# A nanobody against a Streptomyces HTH luxR-type domain-containing protein

Target sequence: MAAGDAVITPGLTRALIDAVRQQRTTHPLHQASGLDTLTGREHDVLIAAASGWSNAEIAERLSIAPTTVKTHVSNILAKIGARARVQAVAFAYESGLIRPAA

Starting nanobody, numbered sequentially like the target: EVQLQASGGGLVQAGGSLRLSCAASRSIGIGYFFGWYRQAPGKQRELVASIFGYTTTIYPDSVKGRFAISRDNAENTVYLQMNSLKPEDTAVYYCNTEISPRGSFWGQGTQVTVSS

Folding the sequences together gives this model.
Amino acid sequence: MAAGDAVITPGLTRALIDAVRQQRTTHPLHQASGLDTLTGREHDVLIAAASGWSNAEIAERLSIAPTTVKTHVSNILAKIGARARVQAVAFAYESGLIRPAA
Amino acid sequence: EVQLQASGGGLVQAGGSLRLSCAASRSIGIGYFFGWYRQAPGKQRELVASIFGYTTTIYPDSVKGRFAISRDNAENTVYLQMNSLKPEDTAVYYCNTEISPRGSFWGQGTQVTVSS
Repeated sequence: MAAGDAVITPGLTRALIDAVRQQRTTHPLHQASGLDTLTGREHDVLIAAASGWSNAEIAERLSIAPTTVKTHVSNILAKIGARARVQAVAFAYESGLIRPAA
Repeated sequence: EVQLQASGGGLVQAGGSLRLSCAASRSIGIGYFFGWYRQAPGKQRELVASIFGYTTTIYPDSVKGRFAISRDNAENTVYLQMNSLKPEDTAVYYCNTEISPRGSFWGQGTQVTVSS
């Protein structure tokens, strides 16, 4: 995935299906940028945060220290390029890590 | 809101194995916490295994190495594999799930009896 690719115009320069030079890469959501770099525990912490658990609830249910939860959240934010928890939640839904309740 | 049904209990000799199942009445996501608890007569209910997400499992020392919890999200079912059973494991076993902020849900118990 070309993470540095700038969007110049919506209708990029032509032309044409270009073979689309482009479609060979799967759908952009395979671009799980950042998600691949999370450890298993960081995955579980992100899942808990995106499911609405507070840091205190995460600490209790995963049996880890509250300061450790805080560190995991900080590391997750850095790895996925988020500035705040709400962006990490959005990331979890956009990447397919969490699906909306049916 | 979520109904849980535990099954798989029974009578087994010491050293034997049982597998408990906890089926959920609706689709449950990876964000649900699941726990198996047990309560012997005259004792307080205690956690024997829990699972969250993909990798986080917790076991008290009394069952560590003998019990294993797993989940099958496609089947909406959580399992407890109990090996090397001892008479002290005799209890009613309950499954539980939690999701913030919706709360906590419990299944009916299933009896496990381990004869010496």

Every structure and binding verdict here comes from computation, not from experiment.

## The CDR2 and CDR3 contacts

Problem: True or false: the binder mutant T56E, S100L is predicted to outperform the starting design.

Solution: False, it is predicted to underperform. Binder T56 hydrogen-bonds to target D44, and binder S100 to target E57 and the backbone of G52. The mutant has no reliable pose. Glutamate may repel D44, and leucine's side chain cannot hydrogen-bond, so either swap could be responsible. The start remains our working design.

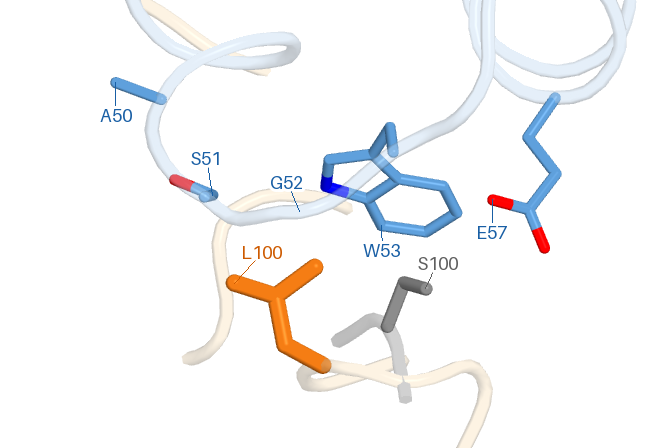
S100L, overlaid on the earlier pose near target G52, W53 and E57, with the old side chain gray, the new one orange and target residues blue. Throughout, dashed lines are the polar contacts of just the one model drawn; the text follows the consensus of the predictions, so the two can differ.

Problem: Is T55S with E98F a predicted improvement over the working design?

Solution: Yes, an improvement, and both swaps carry forward. Binder S55 keeps threonine's hydrogen bonds to target D44 and adds one to the target's G40 backbone. In CDR3, F98 gives up a salt bridge with target R61 to lie against W53, E57 and R61, plausibly a good surface for a flat ring. Binder S104 also gains a bond to R61, while T56 loses touch with target L62.

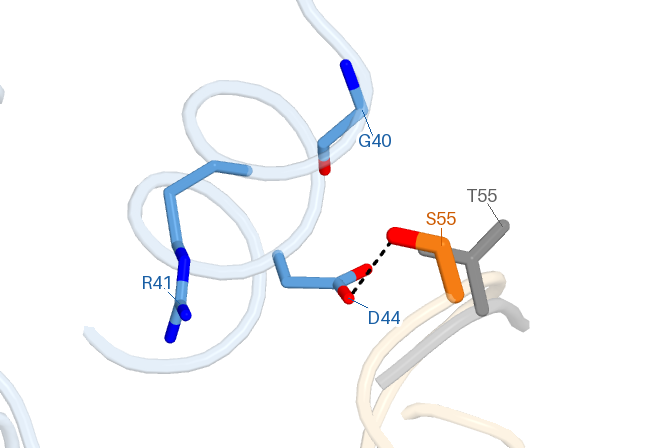
T55S near target G40, R41 and D44, with the old binder overlaid on the new pose.

Problem: What binding outcome do you expect from F33Y with I58P?

Solution: Likely impaired. Binder Y33 meets target W53 and R61 as phenylalanine does, but P58 loses isoleucine's contact with target L62. Nearby, binder S55 and T56 lose backbone hydrogen bonds to the target, perhaps because proline distorts the strand leaving CDR2.

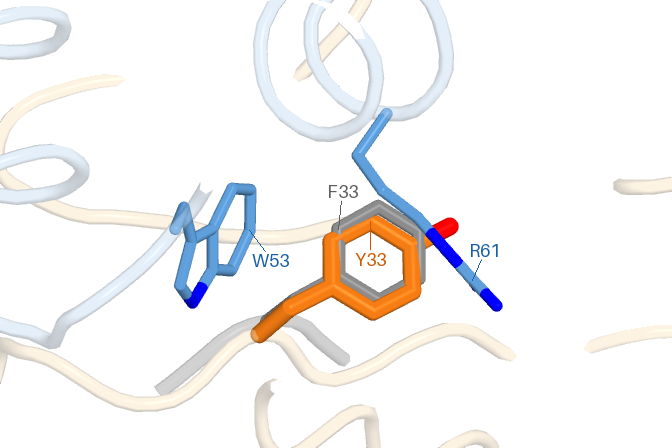
F33Y beside target W53 and R61.

Problem: After I30Y, G31E and S104W, does predicted binding go down?

Solution: Yes, it goes down. In the working design, CDR1's I30 rests on target I47 and I98, G31 grazes target I47 and S51, and CDR3's S104 bonds to target R61. The mutant cannot be placed with confidence. Added bulk or charge may disturb these contacts, but we cannot single out a swap.

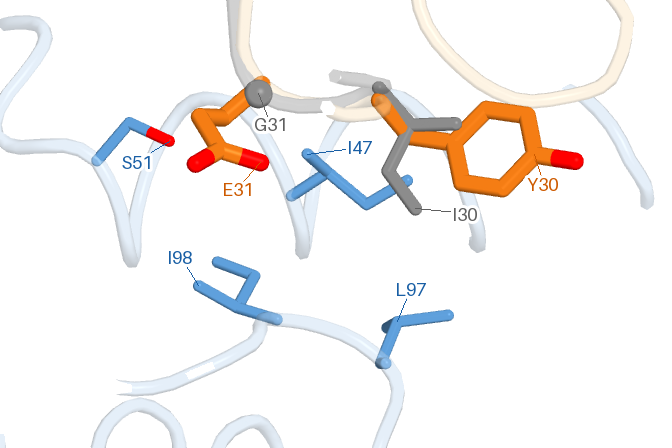
I30Y and G31E near target I47, S51, L97 and I98.

## Around target W53 and R61

Problem: True or false: F98E with S100P should outperform the working design.

Solution: False, the two are predicted to tie, so we keep the working design. Binder E98 restores the salt bridge with target R61 and still touches W53. Binder P100 also touches W53 but loses serine's bonds to target G52 and E57. Elsewhere, binder G31 gains a backbone bond to W53 and S104 loses its bond to R61. Gains and losses may simply cancel.

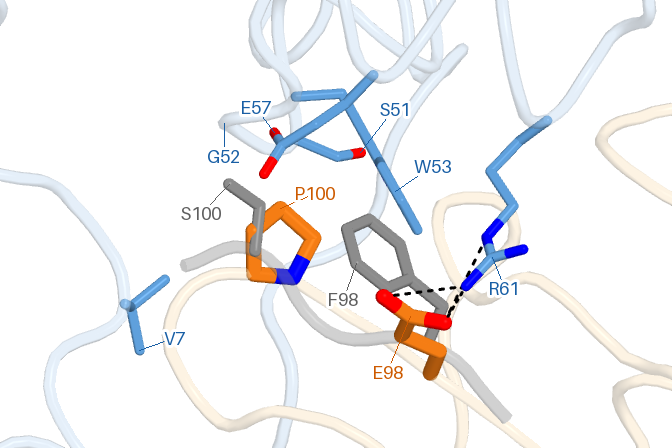
F98E and S100P near target G52, W53, E57 and R61.

Problem: Does F33I with S55T improve modelled binding?

Solution: No, it is a step backward. Binder I33 still meets target W53 and R61, and T55 keeps the bonds to target G40 and D44. The losses appear in CDR3: F98 leaves target E57, and S100 leaves G52 and W53. A side chain that branches close to the backbone at 33 might nudge that loop, though threonine is not ruled out.

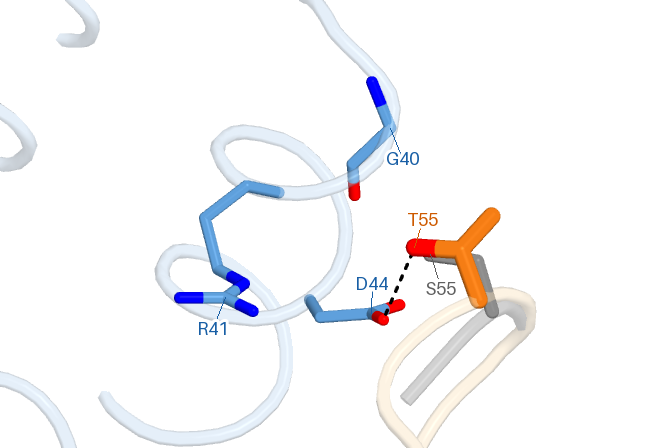
S55T beside target G40, R41 and D44.

Problem: How is F98H with S104Y expected to compare with the working design?

Solution: Binding is likely impaired. Binder Y104 keeps the hydrogen bond to target R61 and adds packing there. However, H98 only brushes target W53, E57 and R61, where phenylalanine sits snugly. The smaller, more polar ring seems to cover this patch poorly, without offering glutamate's salt bridge.

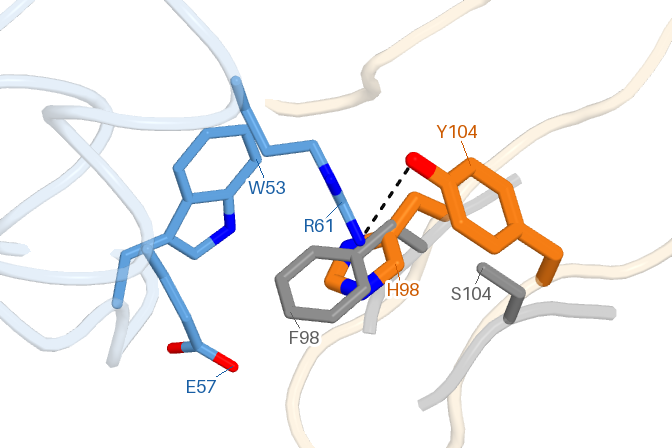
F98H and S104Y near target W53, E57 and R61.

Problem: Do Y54N, I99L and R102M together lower predicted binding?

Solution: Yes, they lower it. Binder positions 99 and 102 make no lasting target contact before or after. In CDR2, N54 keeps the backbone bond to target D44 but loses tyrosine's packing on target I47 and L97. That lost nonpolar contact is the likeliest cause.

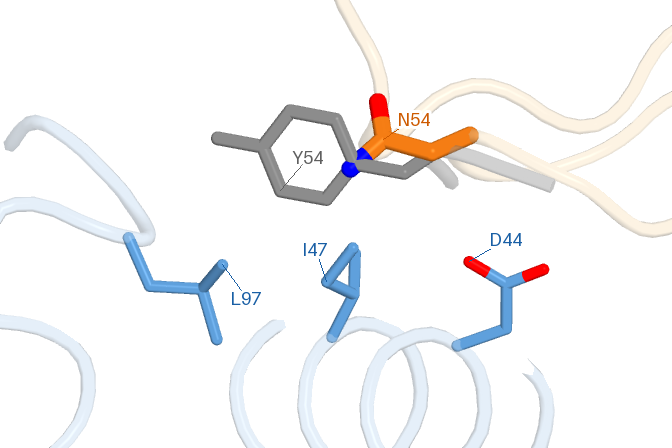
Y54N near target D44, I47 and L97.

Problem: True or false: G29E with F33L is predicted to beat the working design.

Solution: True, it is predicted to beat it and becomes the working design. Binder L33 meets target W53 and R61 just as phenylalanine does, and position 29 has no steady target contact either way. Binder S104 even loses its bond to R61. The contacts do not explain this gain.

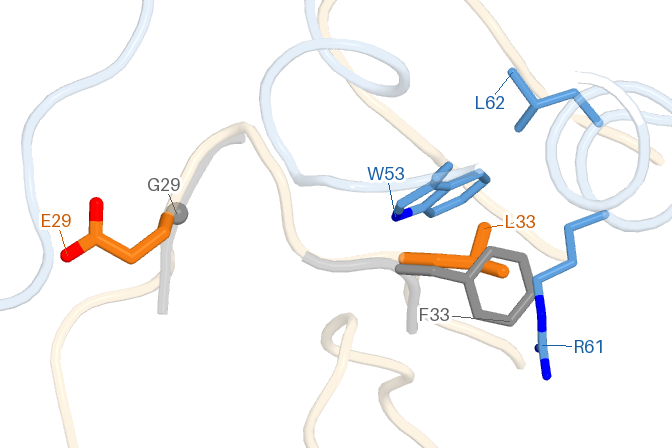
G29E and F33L, with target W53, R61 and L62.

## Along the target helix bearing D44 and I47

Problem: Is F52N with S55N a computed improvement?

Solution: No, it is a large step backward, leaving no trustworthy pose. Binder F52 nestles among target D44, I47, A48, W53 and L62, while S55 bonds to target G40 and D44. A small polar amide probably cannot fill the ring's largely nonpolar site, and asparagine at 55 may also upset serine's close hydrogen bonds.

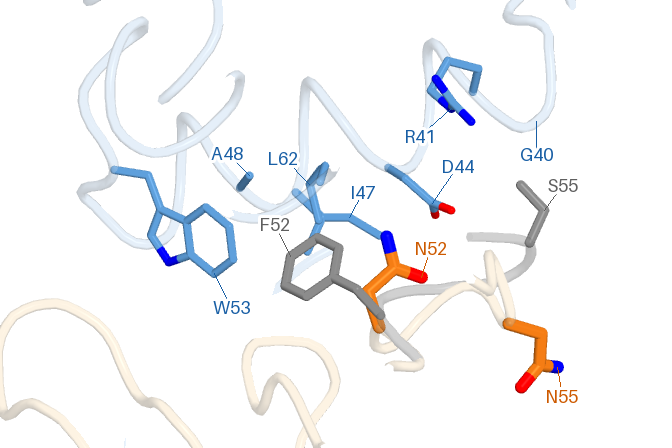
F52N and S55N, overlaid on the earlier pose near target G40, D44, I47, A48, W53 and L62.

Problem: What outcome would you predict for I30E with G31V?

Solution: Likely impaired, and severely, with no dependable pose. Binder I30 lies against target I47, and G31 lightly touches target I47, S51 and W53. Glutamate would put a charge against a hydrocarbon side chain, and valine may restrict a backbone that glycine leaves flexible. Either could matter.

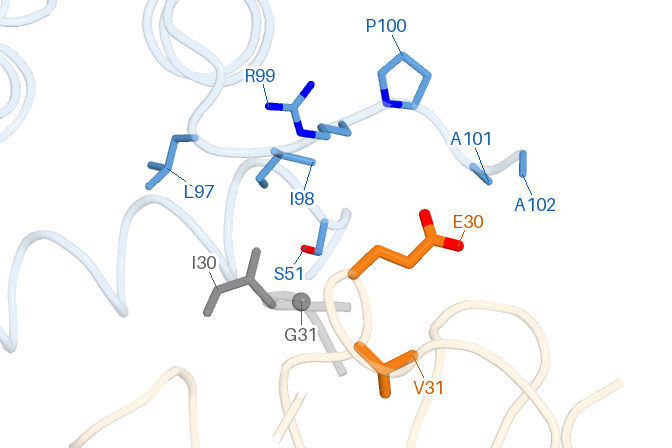
I30E and G31V, overlaid on the earlier pose near target S51, L97, I98 and R99.

Problem: With I58T and S100T, does modelled binding fall?

Solution: No, it stays level, and neither swap is kept. Binder T58 trades packing on target L62 for a hydrogen bond to its backbone. T100 keeps serine's contact with target W53 and adds a bond to it. Binder I30 and T56 gain contacts too, while L33 loses target R61. Extra hydrogen bonds need not pay, perhaps because those groups must first shed water.

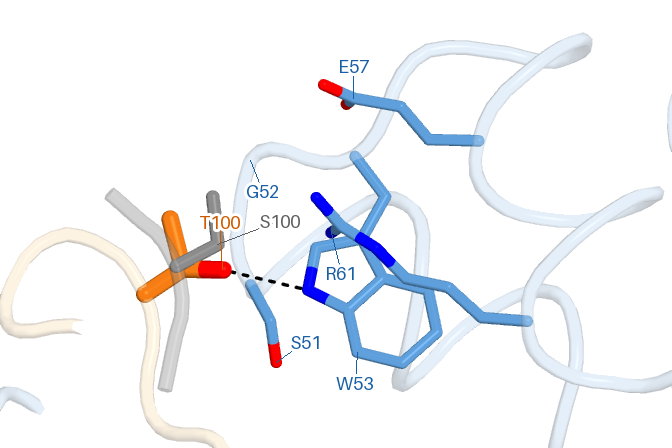
S100T near target S51, G52, W53 and E57.

Problem: True or false: Y54W alone should outperform the working design.

Solution: False, it is predicted to underperform. Binder W54 keeps the backbone bond to target D44, but its ring meets target H43 instead of I47. With only one swap, the attribution is clear. The larger ring apparently fits this stretch of helix less well.

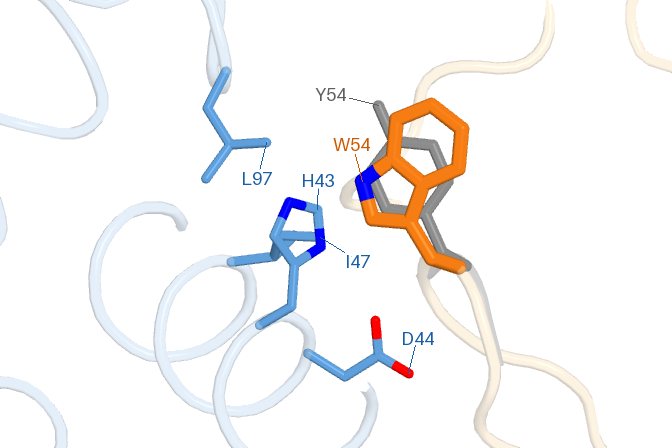
Y54W near target H43, D44, I47 and L97.

Problem: Is G31F with F98D predicted to be an improvement?

Solution: No, it is a major step backward. The pose shifts, and neither new residue holds a target contact. Binder position 31 loses its light touch on target I47, S51 and W53, and position 98 its packing on W53 and R61. Aspartate may be too short to bridge to R61 as glutamate does, but the new ring at 31 could also contribute.

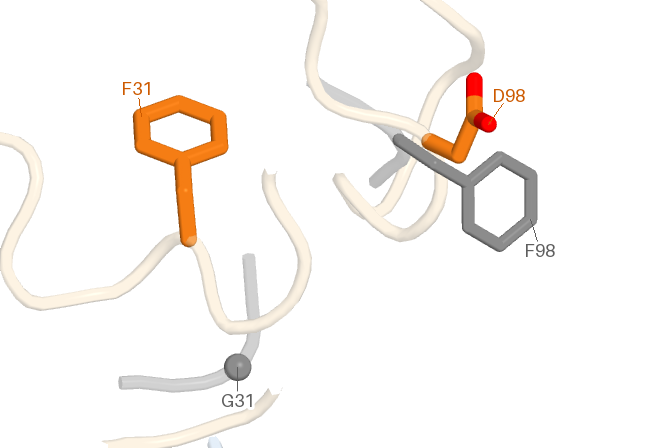
G31F and F98D, with the old binder overlaid on the new pose and no target residue close enough to draw.

Problem: What is the expected outcome of Y54N on its own?

Solution: Likely impaired, by a wide margin. Binder Y54 packs against target I47 and bonds through its backbone to D44, whereas the mutant has no convincing pose. Asparagine alone is enough to do harm here, which suggests that position 54 needs nonpolar surface as well as its backbone bond.

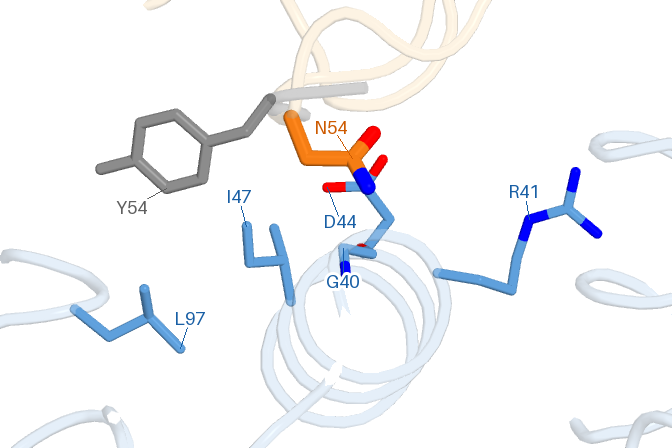
Y54N, overlaid on the earlier pose near target D44, I47 and L97.

## The CDR1 and CDR2 contacts

Problem: After G31Y, Y54I and S100N, does predicted binding go down?

Solution: No, it goes up, and all three swaps carry forward. Binder Y31 reaches target I98, beyond glycine's faint contacts. I54 leaves target I47 for G40 and H43, keeping the backbone bond to D44. N100 stays against target W53 and adds a bond to the S51 backbone. We cannot divide the credit, but position 54 evidently can do without a ring.

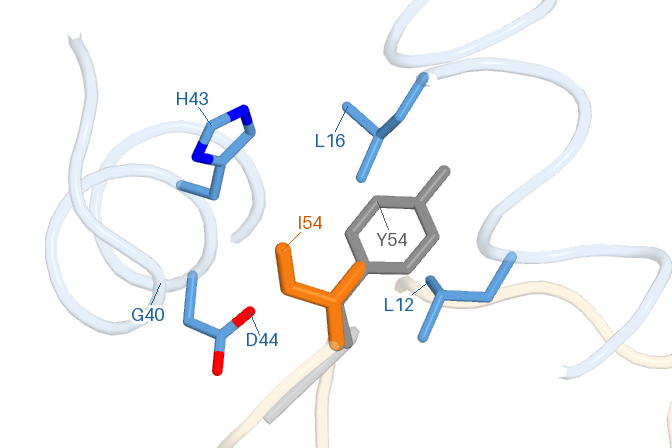
Y54I near target G40, H43 and D44, with the old binder overlaid on the new pose.

Problem: True or false: I54Q, S55T and N100V together are predicted to beat the working design.

Solution: False, they are predicted to fall short. Binder Q54 and T55 keep their hydrogen bonds but both lose packing on target G40. V100 lies against target G52 and W53, yet cannot make asparagine's bond to the S51 backbone. Looser packing and the missing bond are both plausible causes.

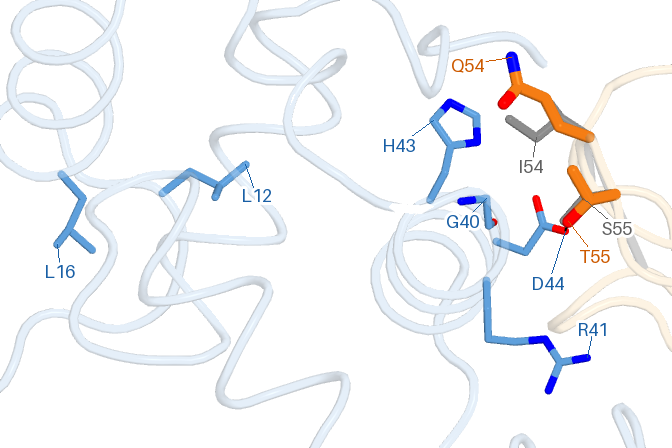
I54Q and S55T near target G40, H43 and D44.

Problem: Is Y31N a predicted improvement over the working design?

Solution: Yes, an improvement, and we keep it. Binder N31 retains tyrosine's contact with target I98 and adds both packing and a hydrogen bond with target S51. This single swap earns the credit, probably because a compact amide can pair with the serine while still reaching its nonpolar neighbour.

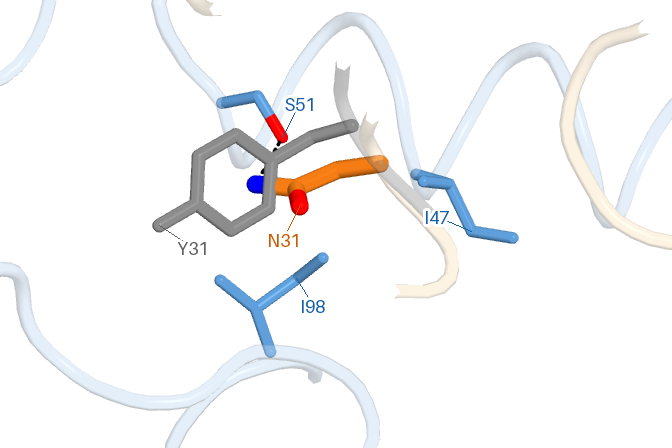
Y31N near target I47, S51 and I98.

## The whole interface

The Y31N mutant is the best design overall, with a confidently modelled interface and predicted binding far better than the start's. It carries G29E, G31N, F33L, Y54I, T55S, E98F and S100N.

Final sequence: EVQLQASGGGLVQAGGSLRLSCAASRSIEINYLFGWYRQAPGKQRELVASIFGISTTIYPDSVKGRFAISRDNAENTVYLQMNSLKPEDTAVYYCNTFINPRGSFWGQGTQVTVSS

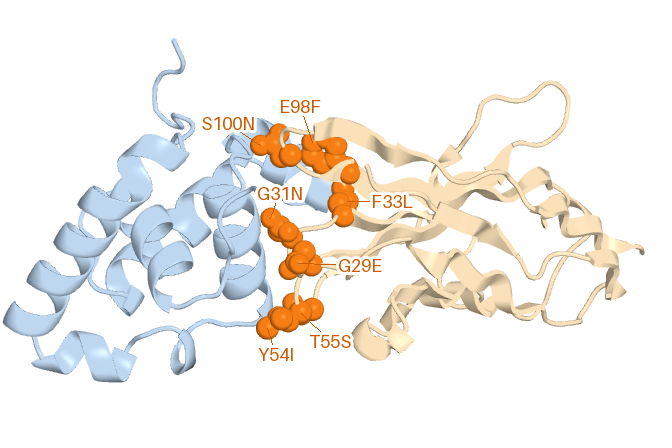
The final complex, with the target pale blue, the binder pale orange and side chains that differ from the start as orange spheres.

So what does this target want? The predictions favor a CDR2 that combines nonpolar packing with hydrogen bonds to target D44. Binder F52 sits among target I47, A48, W53 and L62, the compact nonpolar I54 covers G40 and H43, and the small hydroxyl residues S55 and T56 bond to D44. Binder I58 adds packing on target L62 and S63.

Against target W53 and R61, the predictions favor binder leucine at 33 and phenylalanine at 98, although glutamate at 98 ties when paired with P100. Asparagine at 100 bonds to the backbone of target S51 and G52. In CDR1, they favor nonpolar I30 against target I47 and polar N31 beside target S51. Binder E29 forms a salt bridge with target R99 in the final model, though its contribution is never isolated.

The clearest binder swaps to avoid are asparagine and tryptophan at 54, each predicted to weaken binding on its own. The predictions also disfavor mutants with glutamate at 30 or 56, asparagine at 52, proline at 58, and histidine or aspartate at 98, though each of these comes with another swap that may share the blame.